The target was the mRNA interferase RelE/StbE from Thermococcus.

Target sequence: MSSGGSWVYKLLFHREVLKDMKKIPPETQLRIKQVLQTLKIAPESIHKKPLKGYDDLFSVRVGDYRIIIEPNHEENIIFVWMISHRGKVYERLKRRKGE

Starting minibinder: MEELKKELLERIDEILEEEEPYNIAMFLYMLYTEVVSDKEKRKVGADVFEYALEKIEERAEEIDEDDEDADEYEELKELIKEMLEELKKLEEEQ

Here is the predicted structure of the unmutated complex.
């Protein structure tokens, strides 16, 4: 029995995401880690909300926090732009993308 | 114990395959939080992260100070040293 082609995504992180993560309470960090692991293996099981104003960005909810991602399905890559409190997403994203 | 340490060292090697230092940093941080939260992994965590530091120091020595990644490798080394210091402290408390 041969296993079919199963595509696992590679996660890449913006250089500031570690700083984002370290500011978040530890119990929420654990939940975020679990979501990131699921994004690699079964991204379709994670609800992703399109981010208004950006064509290729999505928001993934984890409690009061949001993981902002840019999936590239052609290369099987998910780029993680930021992890932010829900009320700070657009303000912080503009700075991170040089806008 | 020896099997657990070998498993964690293999995960370090996989993490070190990342091209960018900040990706290495993020994956090392996530492994670190896993190790800190697990009583058995804490027993070998310092050894595992000393290995990670050694490998990163070897890479940093091969980078010209003018290289665009030089500052990022210095930040990565400092991160690993911070994690290692905490792991040694936790090991002593057991």
């Amino acid at each position: 029995m041969s296993s079919g082609g199963s595509w696992v995504y590679k996660l890449l992180f913006h250089r500031e995401v570690l700083k984002d993560m370290k500011k978040i309470p530890p119990e929420t960090q654990l939940r975020i880690k679990q979501v990131l692991q699921t994004l690699k293996i079964a991204p379709e099981s994670i609800h992703k909300k399109p981010l208004k104003g950006y064509d290729d960005l999505f928001s993934v909810r984890v409690g009061d926090y949001r993981i902002i991602i840019e999936p590239n399905h052609e290369e099987n890559i998910i780029f993680v732009w930021m992890i932010s409190h829900r009320g700070k997403v657009y303000e912080r994203l503009k700075r991170r993308k040089g806008e | 114990m020896e099997e657990l340490k070998k498993e964690l060292l293999e995960r370090i090697d996989e993490i070190l395959e990342e091209e960018e230092p900040y990706n290495i940093a993020m994956f090392l941080y996530m492994l670190y939080t896993e190790v800190v939260s697990d009583k058995e992994k804490r027993k070998v965590g310092a050894d595992v992260f000393e290995y990670a530091l050694e490998k990163i120091e070897e890479r940093a020595e091969e980078i010209d100070e003018d290289d665009e990644d030089a500052d990022e490798y210095e930040e990565l080394k400092e991160l690993i040293k911070e994690m290692l210091e905490e792991l040694k402290k936790l090991e002593e408390e057991q």

All structures and binding effects here were predicted, not measured, and could be mistaken.

## Mutant 1: Asn23Gln

The likely effect of Asn23Gln was stronger binding. On the binder's second helix, Asn23 had rested against target Leu12 and hydrogen-bonded to the backbone of target Phe13. Glutamine kept both contacts and also packed against Phe13, presumably thanks to its extra methylene. Nearby, binder Met30 gained packing with target Leu36, and binder Glu34 with target Lys33. This became the baseline.

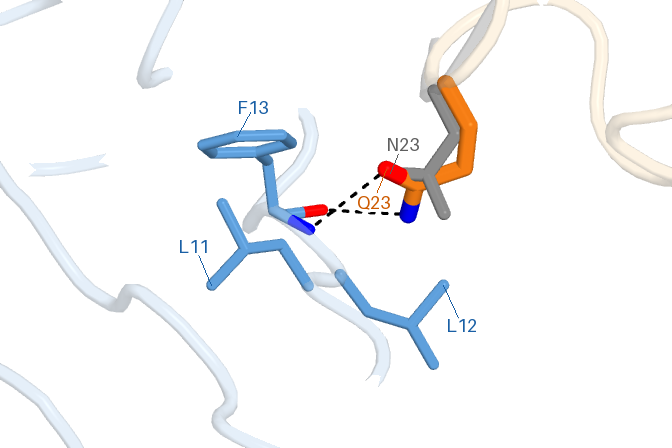
Asn23Gln, with the old side chain in gray, the new in orange, and target Leu11, Leu12 and Phe13 in blue. Only one of the repeated predictions is pictured each time, with dashes for its possible hydrogen bonds; a bond that most other predictions lack is treated as absent in the text.

## Mutant 2: Glu34Ile

In the Glu34Ile mutant, the predicted interaction was greatly weakened. Glu34, further along helix 2, had lain against target Lys33 and formed a salt bridge with it, whereas isoleucine only grazed target Gln37. Binder Met26, Phe27 and Tyr29 each lost a contact too, so the cost probably went beyond the charge pair.

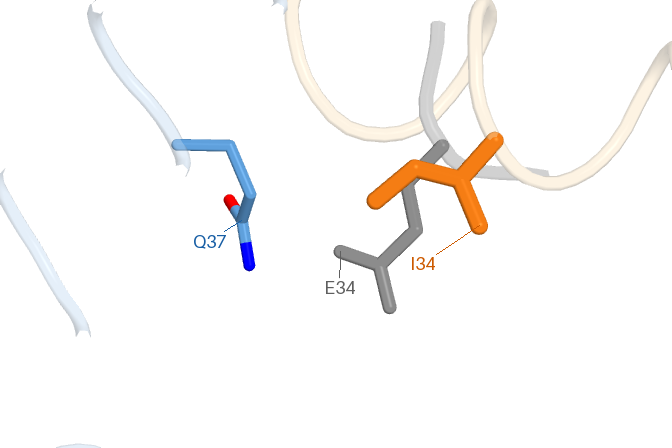
Glu34Ile beside target Gln37, with the old binder superposed on the new pose.

## Mutant 3: Phe27Asp

Relative to the baseline, Phe27Asp probably bound far worse. The ring, in the middle of helix 2, had covered target Leu11 and Phe13. Aspartate hardly reached either, and binder Met30 came off target Lys33. A short, charged side chain seemed a poor partner for this greasy patch.

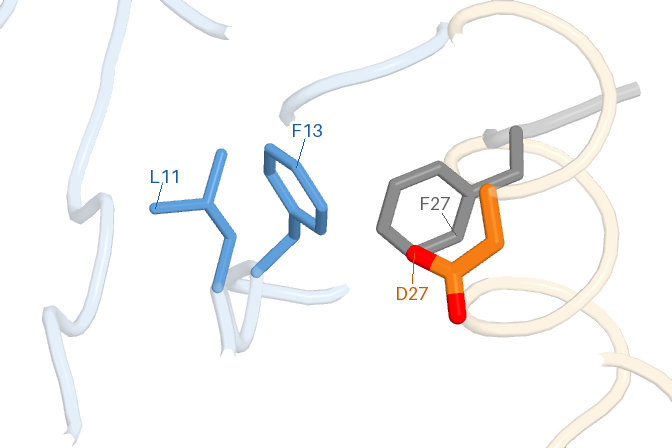
Phe27Asp with target Leu11 and Phe13.

## Mutant 4: Phe27Ala

For Phe27Ala, predicted binding deteriorated. Alanine kept no stable contact with target Leu11, Phe13 or anything else across the interface. The penalty was smaller than with aspartate, suggesting that losing the ring cost something and putting a carboxylate there cost more.

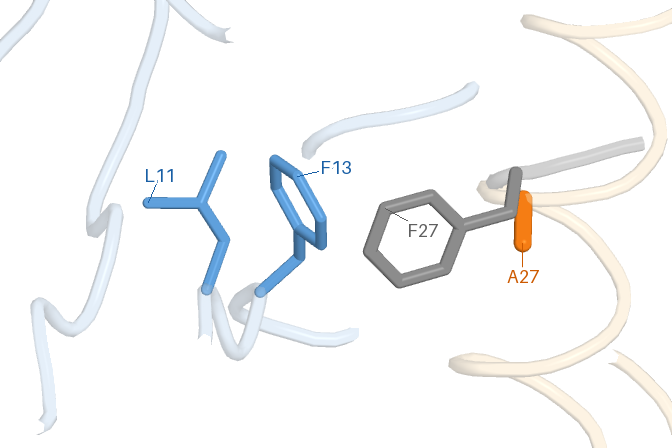
Phe27Ala with target Leu11 and Phe13.

## Mutant 5: Gln23His

My read on Gln23His was a loss in predicted affinity. Like glutamine, histidine packed against target Leu12 and Phe13 and made the backbone hydrogen bond, so the local contacts did not explain the result. A salt bridge from binder Glu18 to target Lys10 disappeared, which may have contributed.

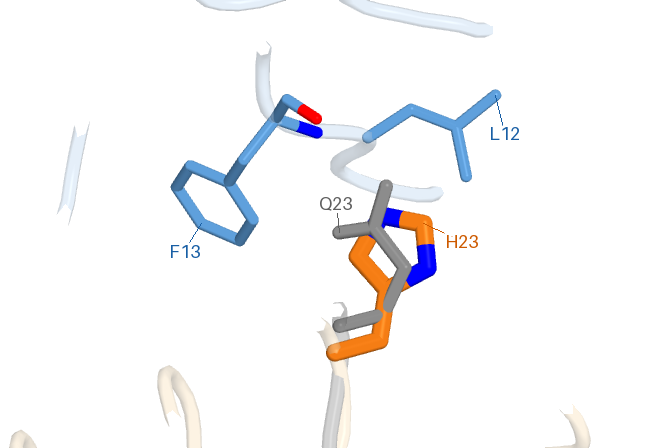
Gln23His with target Leu12 and Phe13.

## Mutant 6: Phe27Tyr, Tyr29Thr, Leu79Ala

The expected effect of Phe27Tyr, Tyr29Thr and Leu79Ala together was much weaker binding. Binder Tyr29 had spread across target Leu18, Met21, Lys22 and Gln29, hydrogen-bonding to the last; threonine met only target Lys33. Shortening Leu79, on binder helix 4, removed another contact with target Leu18.

The new Tyr27 hydrogen-bonded to the backbone of target Leu11 but traded target Phe13 for Lys40. The binder shifted, and its Glu34 lost hold of target Lys33. I suspected the lost cover around target Leu18, though the three swaps could not be separated.

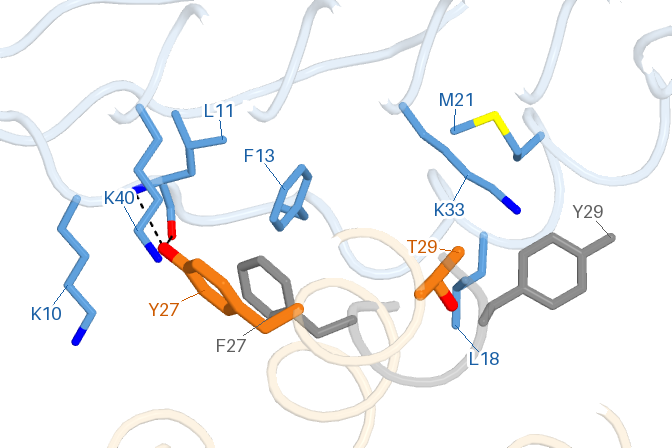
Phe27Tyr and Tyr29Thr with target Lys10, Leu11, Phe13, Leu18, Met21, Lys33 and Lys40.

## Mutant 7: Glu18Leu, Gln23Leu, Glu72Arg

With Glu18Leu, Gln23Leu and Glu72Arg, the modelled interaction was severely weakened. In the baseline, loop residue Glu18 had paired with target Lys10, Glu72 on helix 4 with target Arg15, and Gln23 with the backbone of target Phe13. The mutant could not be placed reliably, so its contacts were unknown. Leucine side chains can supply neither a salt bridge nor a hydrogen bond, and arginine might have repelled target Arg15.

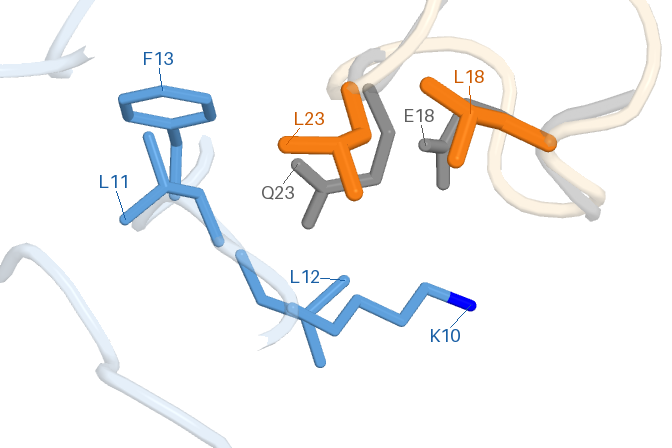
Gln23Leu and Glu18Leu superposed on the earlier design's pose, with target Lys10, Leu11, Leu12 and Phe13.

## Mutant 8: Glu18Leu, Tyr22Phe, Tyr29Val

Against the baseline, the combination of Glu18Leu, Tyr22Phe and Tyr29Val was predicted to bind far worse. Binder Phe22 lay against target His14 and Arg15 just as tyrosine had, making it the least likely culprit. Binder Leu18 gave up the bridge to target Lys10, and Val29 exchanged tyrosine's broad footprint for target Lys33 alone. Some new packing appeared elsewhere, but binder Met26 left target Met21 and the binder's Glu34 bridge broke.

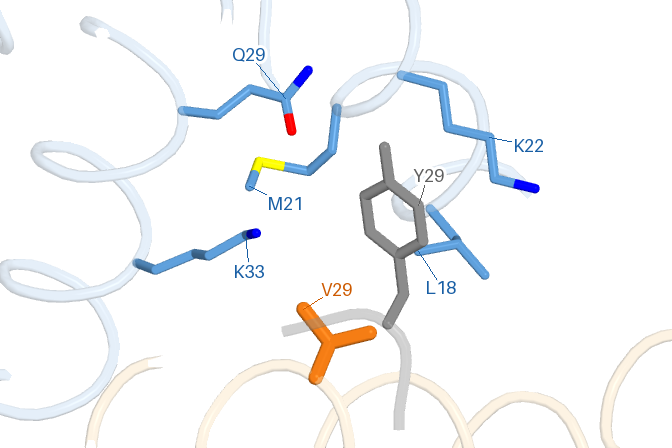
Tyr29Val with target Leu18, Met21, Lys22, Gln29 and Lys33.

## Mutant 9: Phe27His, Glu72Ser, Glu82Arg

For the mutant carrying Phe27His, Glu72Ser and Glu82Arg, computed binding declined. Histidine stayed on target Phe13 and replaced packing against target Leu11 with a hydrogen bond to its backbone. On binder helix 4, Ser72 lost the bridge to target Arg15, and Arg82 made no lasting contact where glutamate had brushed target Lys22. Removing two acids near basic target residues may have hurt, but no swap was tested alone.

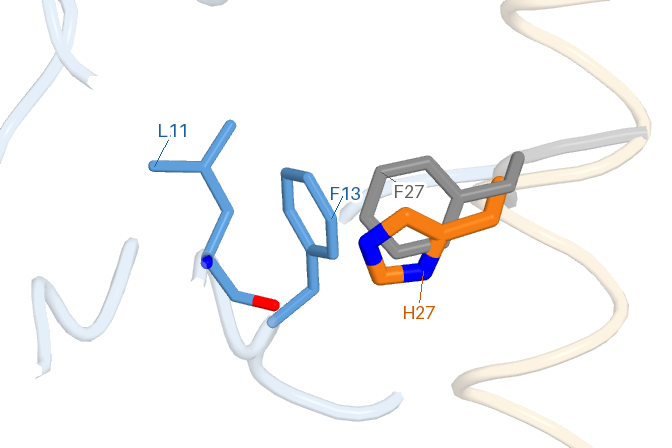
Phe27His with target Leu11 and Phe13.

## Mutant 10: Ala25Val

I read Ala25Val as a large loss in predicted affinity. Both side chains only skimmed target Leu18, yet the binder moved. Its Met26 lost target Val17 and Met21, its Phe27 lost target Phe13, and new contacts formed with target Lys33 and Gln37. Helix 2 probably needed a small residue here to seat properly.

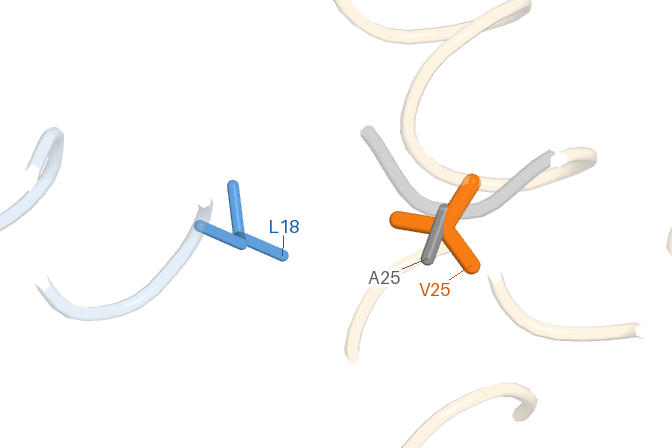
Ala25Val with target Leu18.

## Mutant 11: Met30Ile, Ser37Leu, Glu72Trp

The predicted effect of Met30Ile, Ser37Leu and Glu72Trp was much weaker binding. Binder Met30 had packed against target Lys33 and Leu36, Ser37 had touched target Leu30, and Glu72 had bridged to target Arg15. No trustworthy binding mode emerged. Isoleucine branches close to the backbone and may have fitted badly, but either bulky companion could also have been responsible.

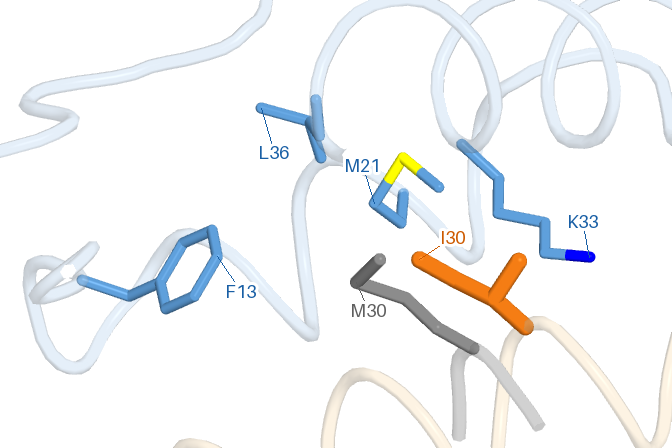
Met30Ile with target Phe13, Met21, Lys33 and Leu36.

## Mutant 12: Met30Ala, Leu79Asp

With Met30Ala and Leu79Asp, the computed interaction was greatly weakened. The binder's placement was again uncertain. Alanine was presumably too short to replace methionine against target Lys33 and Leu36, while aspartate put a charge where leucine had met target Leu18.

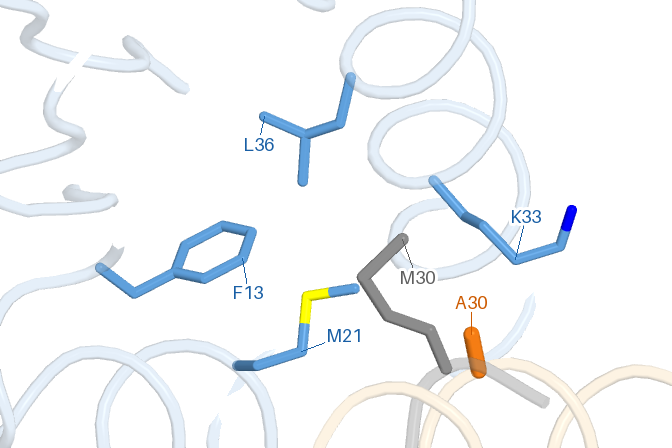
Met30Ala superposed on the earlier design's pose, with target Phe13, Met21, Lys33 and Leu36.

## Mutant 13: Met30Leu, Glu72Pro

Relative to the baseline, Met30Leu with Glu72Pro was predicted to bind better. Binder Leu30 retained target Lys33 and Leu36 and added Phe13. Pro72 gave up the bridge to target Arg15, which therefore looked dispensable. The extra hydrophobic packing was a plausible source of the gain, though not isolated. Both swaps joined Asn23Gln in the baseline.

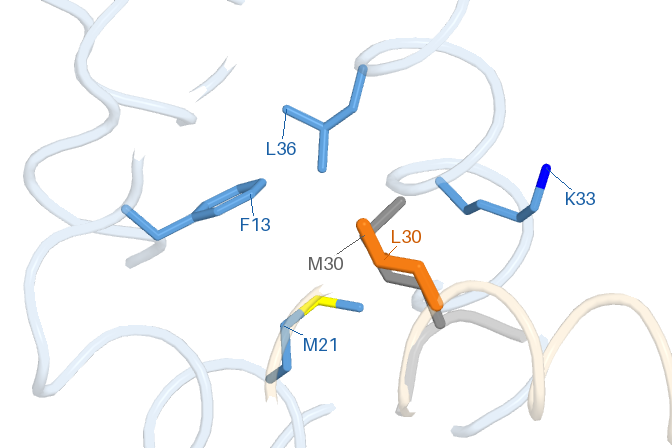
Met30Leu with target Phe13, Met21, Lys33 and Leu36.

## Mutant 14: Met26Glu, Phe27Gly, Leu30Ile

For Met26Glu, Phe27Gly and Leu30Ile together, modelled binding deteriorated sharply. All three original side chains had converged on target Phe13, with Met26 also covering target Val17, Leu18 and Met21. The mutant had no convincing placement. Adding a charge, deleting a ring and moving a branch point probably dismantled the hydrophobic centre, and glycine may have loosened the helix.

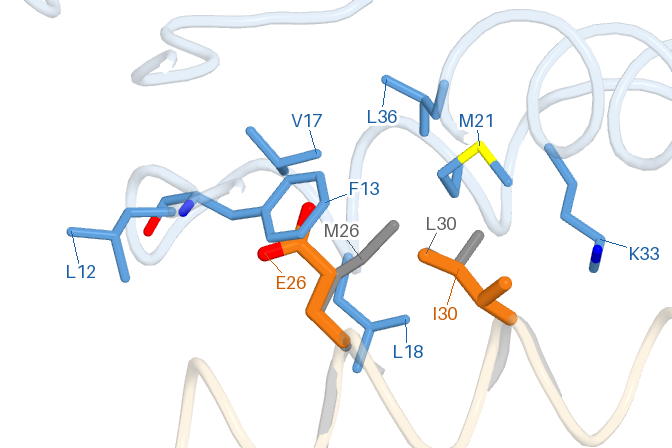
Met26Glu and Leu30Ile superposed on the earlier design's pose, with target Leu12, Phe13, Val17, Leu18, Met21, Lys33 and Leu36.

## Mutant 15: Glu18Ala, Met26Ile, Glu34Ser

My read on Glu18Ala, Met26Ile and Glu34Ser was a steep drop in expected affinity. Isoleucine held target Phe13, Val17 and Leu18 but, unlike the longer methionine, missed Met21. The other swaps removed the bridges to target Lys10 and Lys33. Binder Phe27 also left target Leu11, and binder Ser37 left target Leu30, so several losses may have added up.

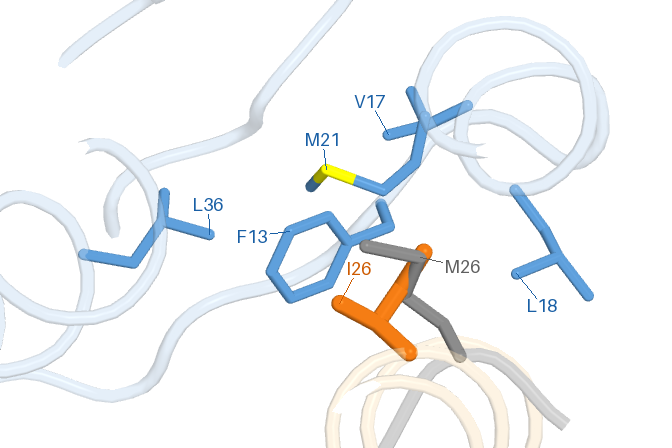
Met26Ile with target Phe13, Val17, Leu18, Met21 and Leu36.

## Mutant 16: Phe27His, Thr33Leu, Ile63Val

The predicted effect of Phe27His, Thr33Leu and Ile63Val was much stronger binding. On helix 2, Thr33 had scarcely reached target Gln29, Leu30 and Lys33. Leucine packed against all three, plausibly suiting a surface made of a leucine and the aliphatic stems of two polar residues.

Binder His27 kept the ring's packing with target Leu11 and Phe13 and added a hydrogen bond to the Leu11 backbone. Binder position 63, in a loop, made no stable target contact before or after. The gain came although binder Glu34 lost its salt bridge and binder Tyr29 its packing with target Gln29. All three swaps entered the baseline.

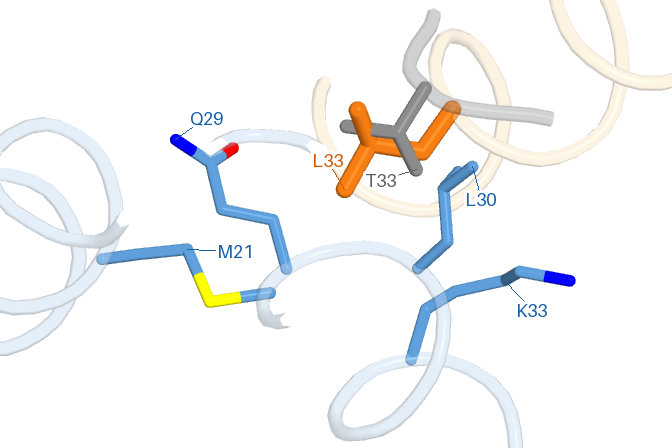
Thr33Leu with target Met21, Gln29, Leu30 and Lys33.

## Mutant 17: Tyr22Val

In the Tyr22Val mutant, the predicted interaction was essentially preserved. Early in helix 2, valine kept target Arg15 but lost His14. Binder Leu79 gained packing with target Leu18, while binder Gln23 and Leu33 lost theirs with target Phe13 and Leu30, respectively. The ring seemed unnecessary, but the baseline kept tyrosine.

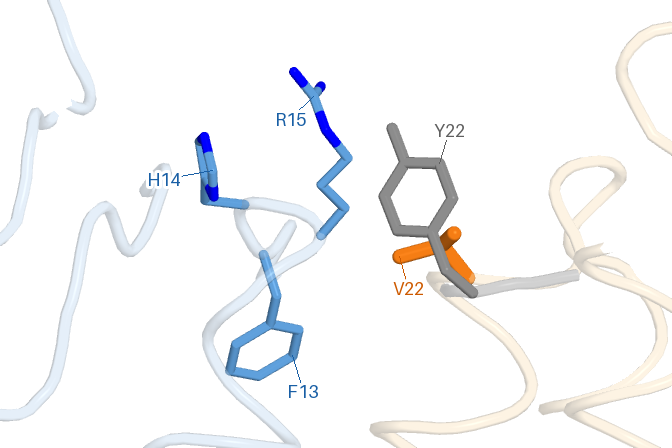
Tyr22Val with target Phe13, His14 and Arg15.

## Mutant 18: His27Phe, Leu30Met, Pro72Glu

Relative to the baseline, the triple reversion His27Phe, Leu30Met and Pro72Glu was predicted to bind about the same. Binder Phe27 kept histidine's packing without its hydrogen bond, Met30 matched leucine's contacts, and Glu72 recovered the bridge to target Arg15. The reversions were not kept, but they pointed to Thr33Leu as the likeliest source of the gain in mutant 16, although it was never separated from Ile63Val.

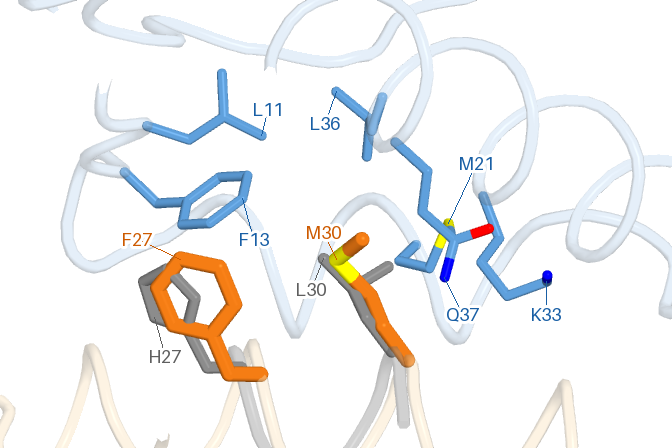
Leu30Met and His27Phe with target Leu11, Phe13, Met21, Lys33, Leu36 and Gln37.

## What the target wanted

The best design was mutant 16, carrying Asn23Gln, Phe27His, Met30Leu, Thr33Leu, Ile63Val and Glu72Pro. It was predicted to bind far better than the start, with a confidently modelled interface.

Final sequence: MEELKKELLERIDEILEEEEPYQIAMHLYLLYLEVVSDKEKRKVGADVFEYALEKIEERAEEVDEDDEDADPYEELKELIKEMLEELKKLEEEQ

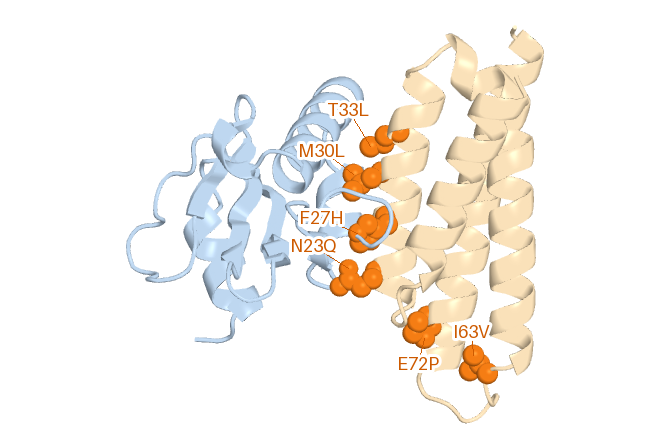
The final complex, with the target pale blue, the binder pale orange, and side chains that differ from the start as orange spheres.

The predictions favored a binder whose second helix laid a largely hydrophobic face over target Phe13 and its neighbours. At the centre, that meant methionine at binder position 26, a phenylalanine or histidine ring at 27, and leucine or methionine at 30. Around these, they favored glutamine at 23 to reach the target's strand backbone, a small alanine at 25, tyrosine at 29 across target Leu18, Met21 and Lys22, and probably leucine at 33.

At the rim, the best model had binder Glu18, Glu34 and Glu82 facing target Lys10, Lys33 and Lys22, though not every salt bridge was needed, and binder positions 22 and 72 tolerated some change. The predictions disfavored aspartate or alanine at 27, histidine at 23, valine at 25 and isoleucine at 34. On the less certain evidence of combined swaps, they also argued against shrinking 29 or 30, placing isoleucine at 26 or 30, and putting charge into the hydrophobic patch.